Biochemist: A leucine on one loop of our target sits right where the antibody's heavy chain (HC) and light chain (LC) meet. The target is the HIT domain of Arabidopsis thaliana FHIT, a bifunctional bis(5'-adenosyl)-triphosphatase/adenylylsulfatase, and the binder is an Fv.

The target sequence is: SYAFGPYKIDPREVFYATPLSYAMVNLRPLLPAHVLVCPRRLVPRFTDLTADETSDLWLTAQKVGSKLETFHNASSLTLAIQDGPQAGQTVPHVHIHILPRKGGDFEK

The starting Fv is: VH: QVQLVQSGAEVKKPGASVKVSCKASGYIDAFLPINWMRQAPGQGLEWMGWILPVDGMTKYADKFQGRVTFTLDTSISTAYMELSRLRSDDTAVYYCARLKNSFSTELRYWGQGTLVTVSS VL: DVVMTQSPLSLPVTLGQPASISCRSSQSLVDSNGNNLLHWYLQKPGQSPQLLIYKASNRASGVPDRFSGSGSGTDFTLKISRVEAEDVGVYYCMQTIKAPVTFGQGTKLEIK

This is the structural model for those sequences.
Amino acid sequence: SYAFGPYKIDPREVFYATPLSYAMVNLRPLLPAHVLVCPRRLVPRFTDLTADETSDLWLTAQKVGSKLETFHNASSLTLAIQDGPQAGQTVPHVHIHILPRKGGDFEK
Amino acid sequence: QVQLVQSGAEVKKPGASVKVSCKASGYIDAFLPINWMRQAPGQGLEWMGWILPVDGMTKYADKFQGRVTFTLDTSISTAYMELSRLRSDDTAVYYCARLKNSFSTELRYWGQGTLVTVSS
Amino acid sequence: DVVMTQSPLSLPVTLGQPASISCRSSQSLVDSNGNNLLHWYLQKPGQSPQLLIYKASNRASGVPDRFSGSGSGTDFTLKISRVEAEDVGVYYCMQTIKAPVTFGQGTKLEIK
């Protein structure tokens, strides 16, 4: 099973995993269906990741992001971590948001 | 604490459009959607959908697809809901609302509501 | 769509007496973590809805302990142990397990 901070993740939301990381999509109706890439270990802050975890996390994000860009017929990606409460991290577990982007997204 | 402050009441004729604003106090969380609901007089609440500040992604309830547009102006922390081709049954109080955090499942913070009256 | 049915729709109560409101859903509201994604709101006259109870039984911050929620699956109850004048308004249950999110029709609580 997979944890995200104090929460268990619905296994139906996890679509890819490595020994150190997992990728999930949110199925809940009041949140975006963004892809998140997370370490398997409960690690609150980015700087607390081991080197192996950091490498695996970003390589997982790279693979997943490439597939998402193609799947959504997008031309760009935003990959972002909110690290710490003042950056908007509301659950103490490292996670990379992956957002496929198209022309016009920043005009808002 | 999060405060959501909406624009004032509007009176519109059938066929027109209305644009309701919802301004968030302080920093707007880029990854938490702003939701929109409405409540016809004497009736219950109806979810219309949401917009995500970071990229403008939207989700619209099927009933409103094609008539409603959600937009944002992040420079002033304001979300907008525009409803077109208004009918008399669009008369309602419109609310914006937001989750407490990214793992909450309930709408915690609500705007004060905006009455939109559609009459000929 | 998930249909939410409240009863009663009108609830006159003597000041200081208990009140109980039922909410039933057409589908289970239990997520994979065992949480019941059912929430209760009070809309006081002229105001926007305010959260009372989330995930069936958790009181929101600032909500008096005379409010409690219970139930699971498809059958949920909101209880007020001693009704006060400030409790007047319309109570709604809301589900967030599936889109579109849906509300019960409301229960209007009045002091008789």

What surrounds that leucine?

Structural biologist: Every structure and binding verdict here comes from computation, not from experiment. Numbering sequentially along each chain, rather than by an antibody scheme, it is target L30, cradled by HC W47, W50, L99 and L107 and by LC T96 and V101. Nearby, CDR-H1 and CDR-H2 cover target H34, Q82, H97 and L99, while CDR-H3 and CDR-L1 reach the target's N-terminal loop. Each mutant is compared with the parent sequence, meaning the best design so far.

Biochemist: What does HC D55->K do?

Structural biologist: It is predicted to be strongly deleterious. This CDR-H2 aspartate lies against target L99 and R101, and with lysine there is no reliable placement of the antibody. A longer, positive side chain may be unwelcome beside that arginine, though this swap cannot separate size from charge.

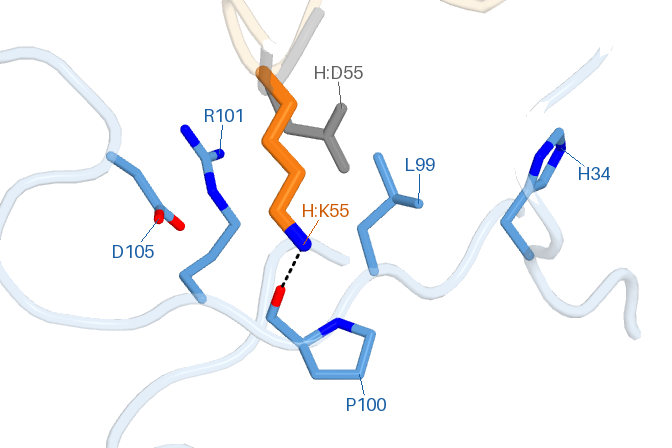
HC D55->K is shown with target H34, L99, P100, R101 and D105, with the old side chain gray, the new one orange and target residues blue. Dashes in these pictures mark polar contacts in a single prediction; a bond that most other predictions lack is treated as absent in the text.

Biochemist: And HC D29->M, in CDR-H1?

Structural biologist: That swap is predicted to be beneficial. The aspartate only grazes target Q82, G88 and T90, whereas methionine settles against G88. A flexible, nonpolar chain probably suits this glycine better than a carboxylate with no positive partner. HC M29 joins the parent sequence.

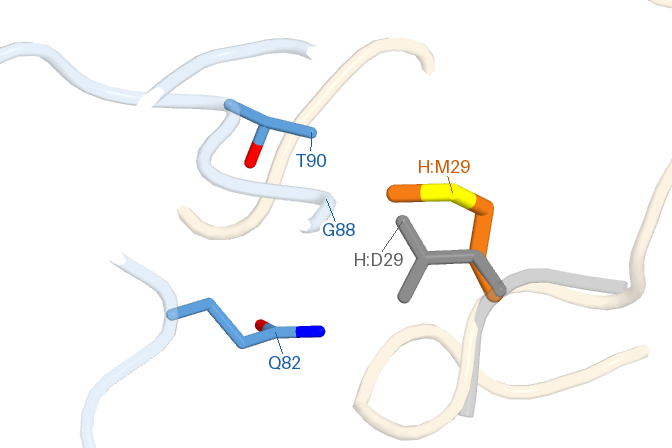
HC D29->M is shown with target Q82, G88 and T90.

Biochemist: How does HC D55->N fare?

Structural biologist: The prediction is deleterious. In the current parent sequence, the aspartate brushes target H34, L99, R101, D105 and F106, while asparagine leans on F106. Elsewhere, LC N33 gains contacts with target K8 and I9, and HC N101 leaves target V91. Since the size hardly changes, losing the negative charge near target R101 may be the cost.

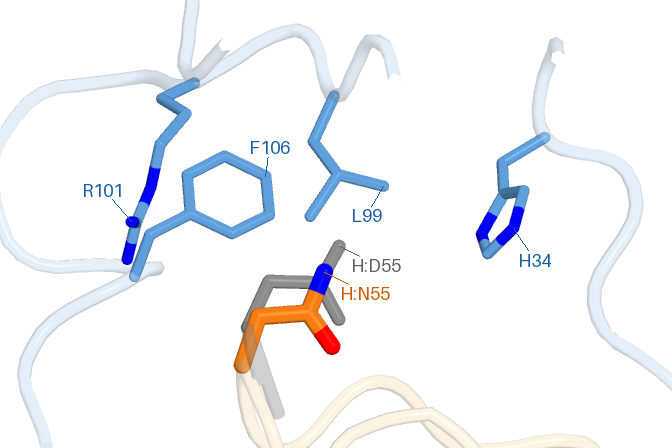
HC D55->N appears beside target H34, L99, R101 and F106.

Biochemist: What about LC S32->E, in CDR-L1?

Structural biologist: It is predicted to be deleterious. The serine's hydrogen bond to target D10 gives way to one from the glutamate's backbone to target R12. Across the interface, HC Y27 picks up target P85, Q86 and A87, but HC S102 loses its backbone bond to target T90 and HC F103 comes off target R28. An acid near target D10 plausibly nudges the whole antibody aside.

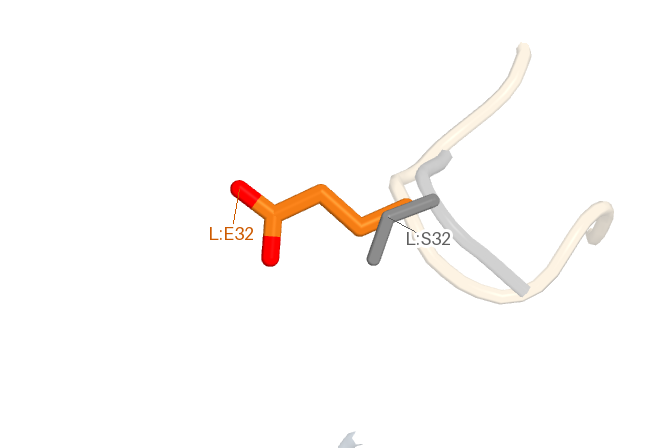
LC S32->E is shown with the old binder laid onto the new pose and no target residue close enough to draw.

Biochemist: In CDR-H3, what comes of HC F103->L?

Structural biologist: A deleterious effect is predicted. The phenylalanine nestles among target F4, Y7, I9 and R28. Leucine meets target P6, Y7 and V91 instead, and HC N101 loses its hydrogen bond to target Y7, although CDR-H2 gains some contact. A broad, flat ring seems to fit these aromatic and arginine neighbors better than a smaller, branched chain.

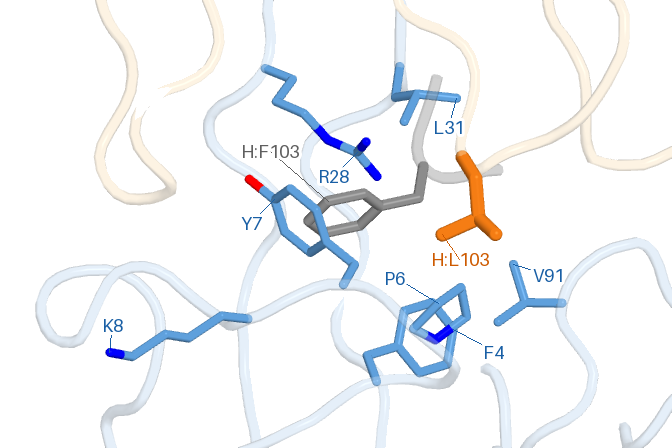
HC F103->L is shown among target F4, P6, Y7, K8, R28, L31 and V91.

Biochemist: What happens with HC V54->R?

Structural biologist: This mutant is predicted to be severely deleterious. The CDR-H2 valine rests on target L99, a compact hydrophobic pairing. Arginine yields no trustworthy arrangement of the complex, so I can only infer that its bulk or charge fits poorly there.

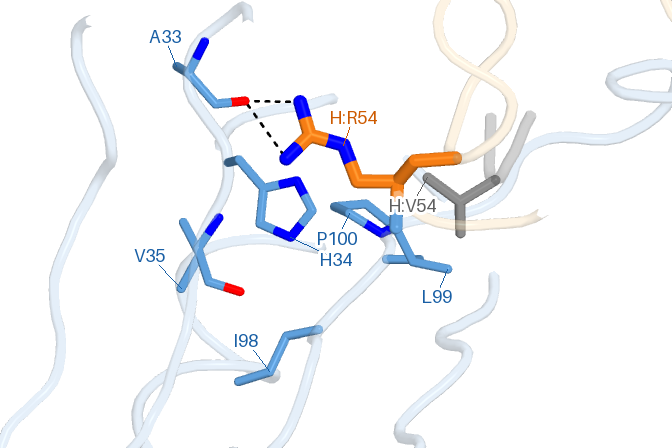
HC V54->R is shown with target A33, H34, V35, I98, L99 and P100, the old binder laid onto the new pose.

Biochemist: And HC F31->S, in CDR-H1?

Structural biologist: It is predicted to be deleterious. The ring spans target Q82, H97 and L99, all on strands, while serine only hydrogen-bonds to Q82. HC I28 gains target Q86, A87 and G88 as HC M29 loses G88. A small polar group apparently cannot replace the surface the ring covers.

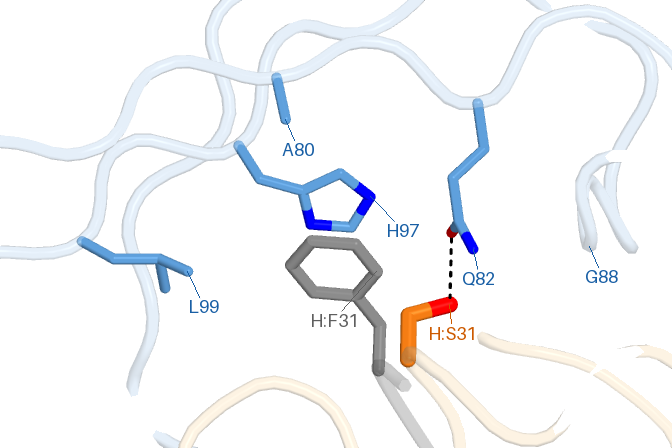
HC F31->S appears with target A80, Q82, G88, H97 and L99.

Biochemist: How about HC V54->L?

Structural biologist: The prediction is strongly deleterious. Valine's contact with target L99 gives way to a complex too uncertain to interpret. Leucine is uncharged and only one carbon larger, so taken with arginine, it suggests a restriction on size or shape here.

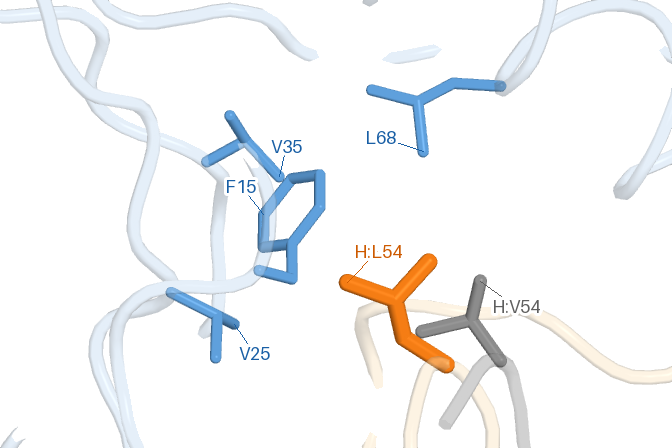
HC V54->L is shown with target F15, V25, V35 and L68, the old binder laid onto the new pose.

Biochemist: What does LC N33->Y do?

Structural biologist: It is predicted to be neutral. The CDR-L1 asparagine hydrogen-bonds to the backbone of target K8. Tyrosine spreads over target K8, I9, D10, E13 and R28, bonding to E13 and the D10 backbone, and the heavy chain gains contacts too. Burying charged groups may offset those gains, but the contacts alone don't explain the tie. The parent sequence keeps asparagine.

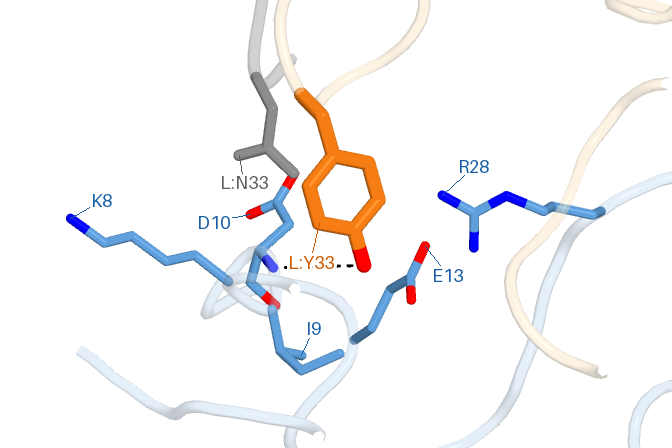
LC N33->Y is shown beside target K8, I9, D10, E13 and R28.

Biochemist: And HC R108->E, in CDR-H3?

Structural biologist: That is predicted to be slightly beneficial, and it is carried forward. Neither side chain touches the target consistently. Elsewhere, HC I28 gains target A87 and HC N101 comes against target Y7, while HC M29 slips off target G88. Any effect is presumably indirect, through loop shape or overall charge.

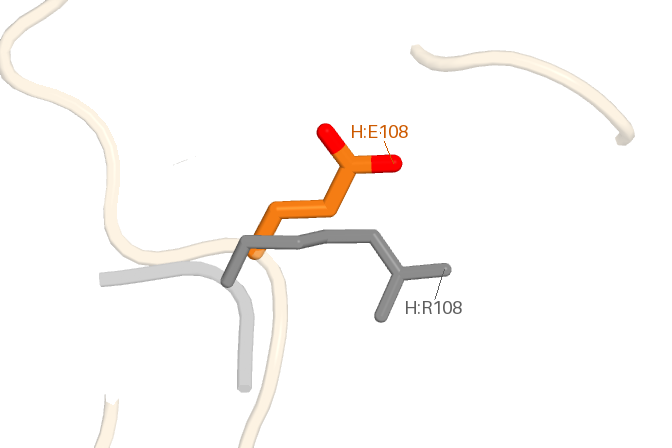
HC R108->E is shown with no target residue near enough to draw.

Biochemist: What comes of HC A30->K?

Structural biologist: The prediction is neutral, so alanine stays. Both residues merely skim target Q82 from CDR-H1, suggesting that the lysine has room but little to engage. Other contacts trade off: HC V54's backbone bonds to target R101, for instance, while HC L107 leaves target L30.

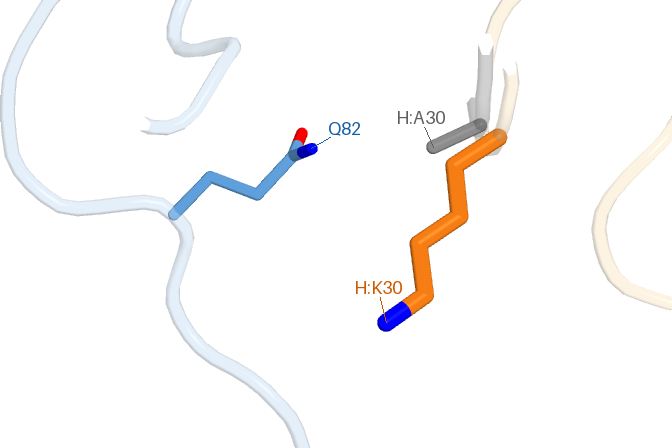
HC A30->K appears next to target Q82.

Biochemist: How does HC F103->L fare now that the parent sequence has HC E108?

Structural biologist: It is again predicted to be deleterious. Leucine keeps the backbone hydrogen bond to target R28 and touches target F4, P6, Y7 and V91, but gives up the ring's packing against I9 and R28. HC N101 also loses target Y7. Similar losses in both backgrounds strengthen the case for the ring.

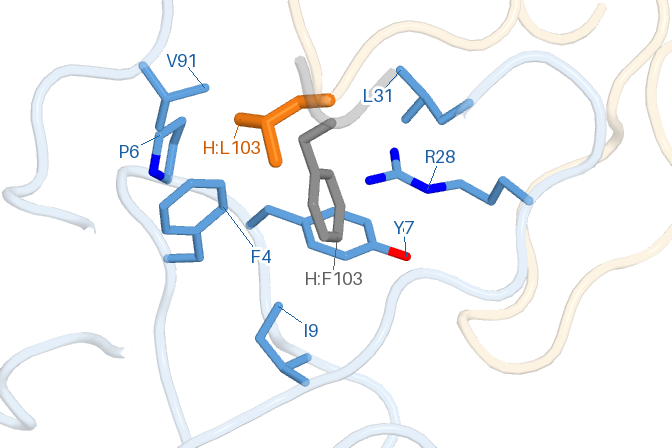
HC F103->L is shown among target F4, P6, Y7, I9, R28, L31 and V91.

Biochemist: What about HC D55->S?

Structural biologist: This swap is predicted to be neutral and isn't kept. Here the aspartate hydrogen-bonds to target H34 and lies against target L99, whereas serine only brushes target L99, R101, D105 and F106. HC F31 and V54 lose target L99, but new contacts, including HC F31 with target A80 and HC W50 with target L31, may compensate. So the negative charge looks dispensable, and its loss cannot fully explain the asparagine result.

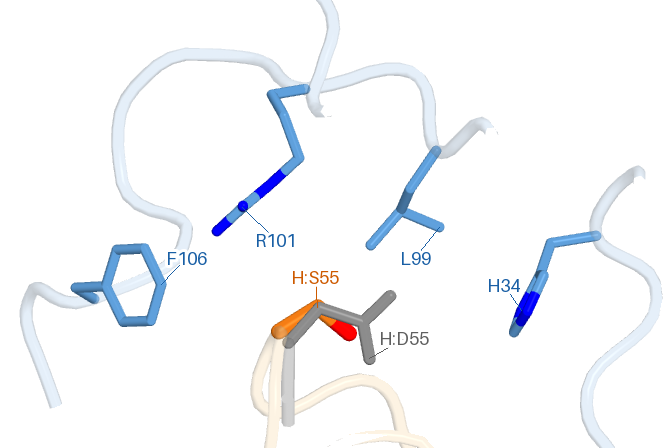
HC D55->S is shown with target H34, L99, R101 and F106.

Biochemist: And HC L52->Y, in CDR-H2?

Structural biologist: It is predicted to be beneficial. Leucine rests against target P32 and H34. Tyrosine keeps the proline contact and hydrogen-bonds to the histidine, so a ring with a polar tip seems to suit both neighbors. HC F103 also gains target M24 and HC W50 gains target L31, though HC P33 loses target P32. The swap enters the parent sequence.

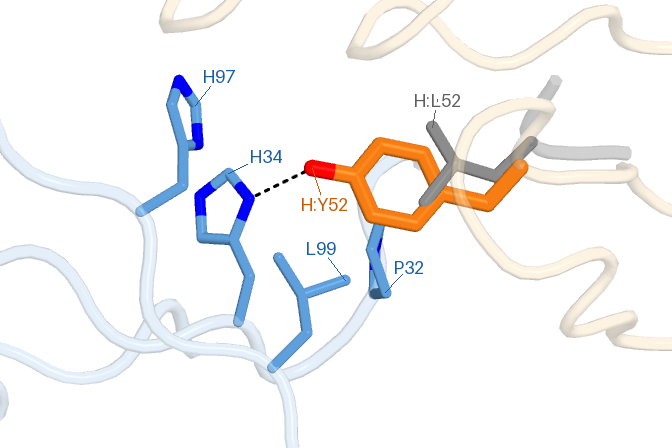
HC L52->Y appears with target P32, H34, H97 and L99.

Biochemist: What does HC D55->E do?

Structural biologist: A strongly deleterious effect is predicted. Aspartate sits against target L99, while the glutamate mutant finds no dependable docking position. The charge is unchanged, so length is the likelier problem, which also fits the severe result for lysine and the tolerance of serine.

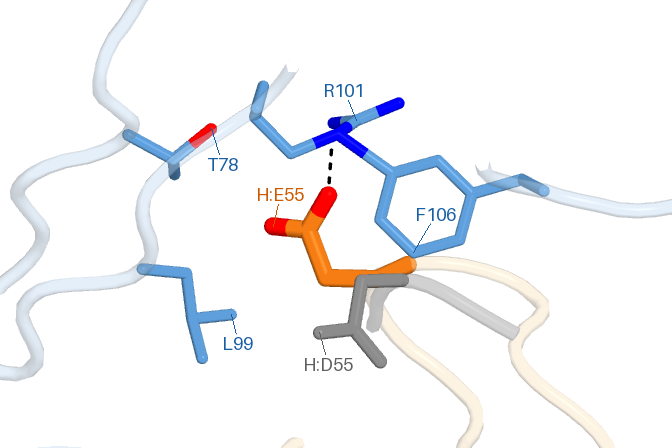
HC D55->E is shown with target T78, L99, R101 and F106.

Biochemist: Which design comes out best overall?

Structural biologist: The one carrying HC D29->M, HC L52->Y and HC R108->E. Its predicted binding is far better than that of the starting Fv, with moderate confidence in the modelled interface.

Its sequence is: VH: QVQLVQSGAEVKKPGASVKVSCKASGYIMAFLPINWMRQAPGQGLEWMGWIYPVDGMTKYADKFQGRVTFTLDTSISTAYMELSRLRSDDTAVYYCARLKNSFSTELEYWGQGTLVTVSS VL: DVVMTQSPLSLPVTLGQPASISCRSSQSLVDSNGNNLLHWYLQKPGQSPQLLIYKASNRASGVPDRFSGSGSGTDFTLKISRVEAEDVGVYYCMQTIKAPVTFGQGTKLEIK

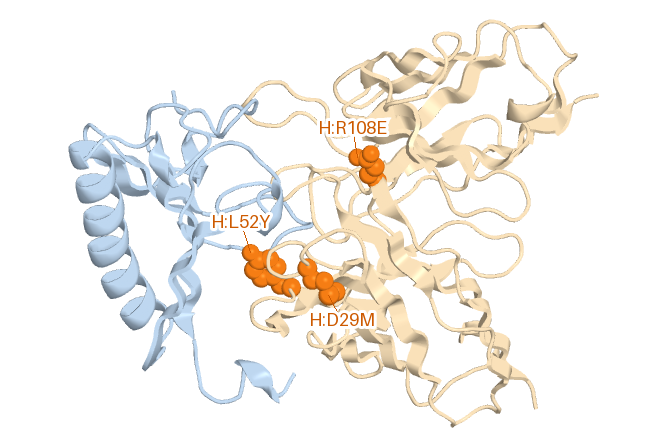
The whole final complex is shown with the target pale blue, the binder pale orange and the side chains that differ from the start as orange spheres.

Biochemist: So what does this target want from a binder?

Structural biologist: The predictions favor aromatic rings: HC F31 across target Q82, H97 and L99, HC F103 among target F4, Y7, I9 and R28, and HC Y52 on target P32 with a hydrogen bond to H34. The hydrophobic cradle around target L30, including HC W47, W50, L99 and L107, persists in the final model, as do the bonds from HC S102 to target T90, though no swap probes them. Methionine is preferred to aspartate at HC 29, and glutamate slightly to arginine at HC 108, although neither holds a steady target contact in the final complex.

Beside target L99, the predictions favor compact residues: valine at HC 54, and aspartate or serine at HC 55. They argue most strongly against longer side chains at either position, even conservative replacements, and also against asparagine at HC 55, glutamate at LC 32 near target D10, and giving up the rings at HC 31 and HC 103.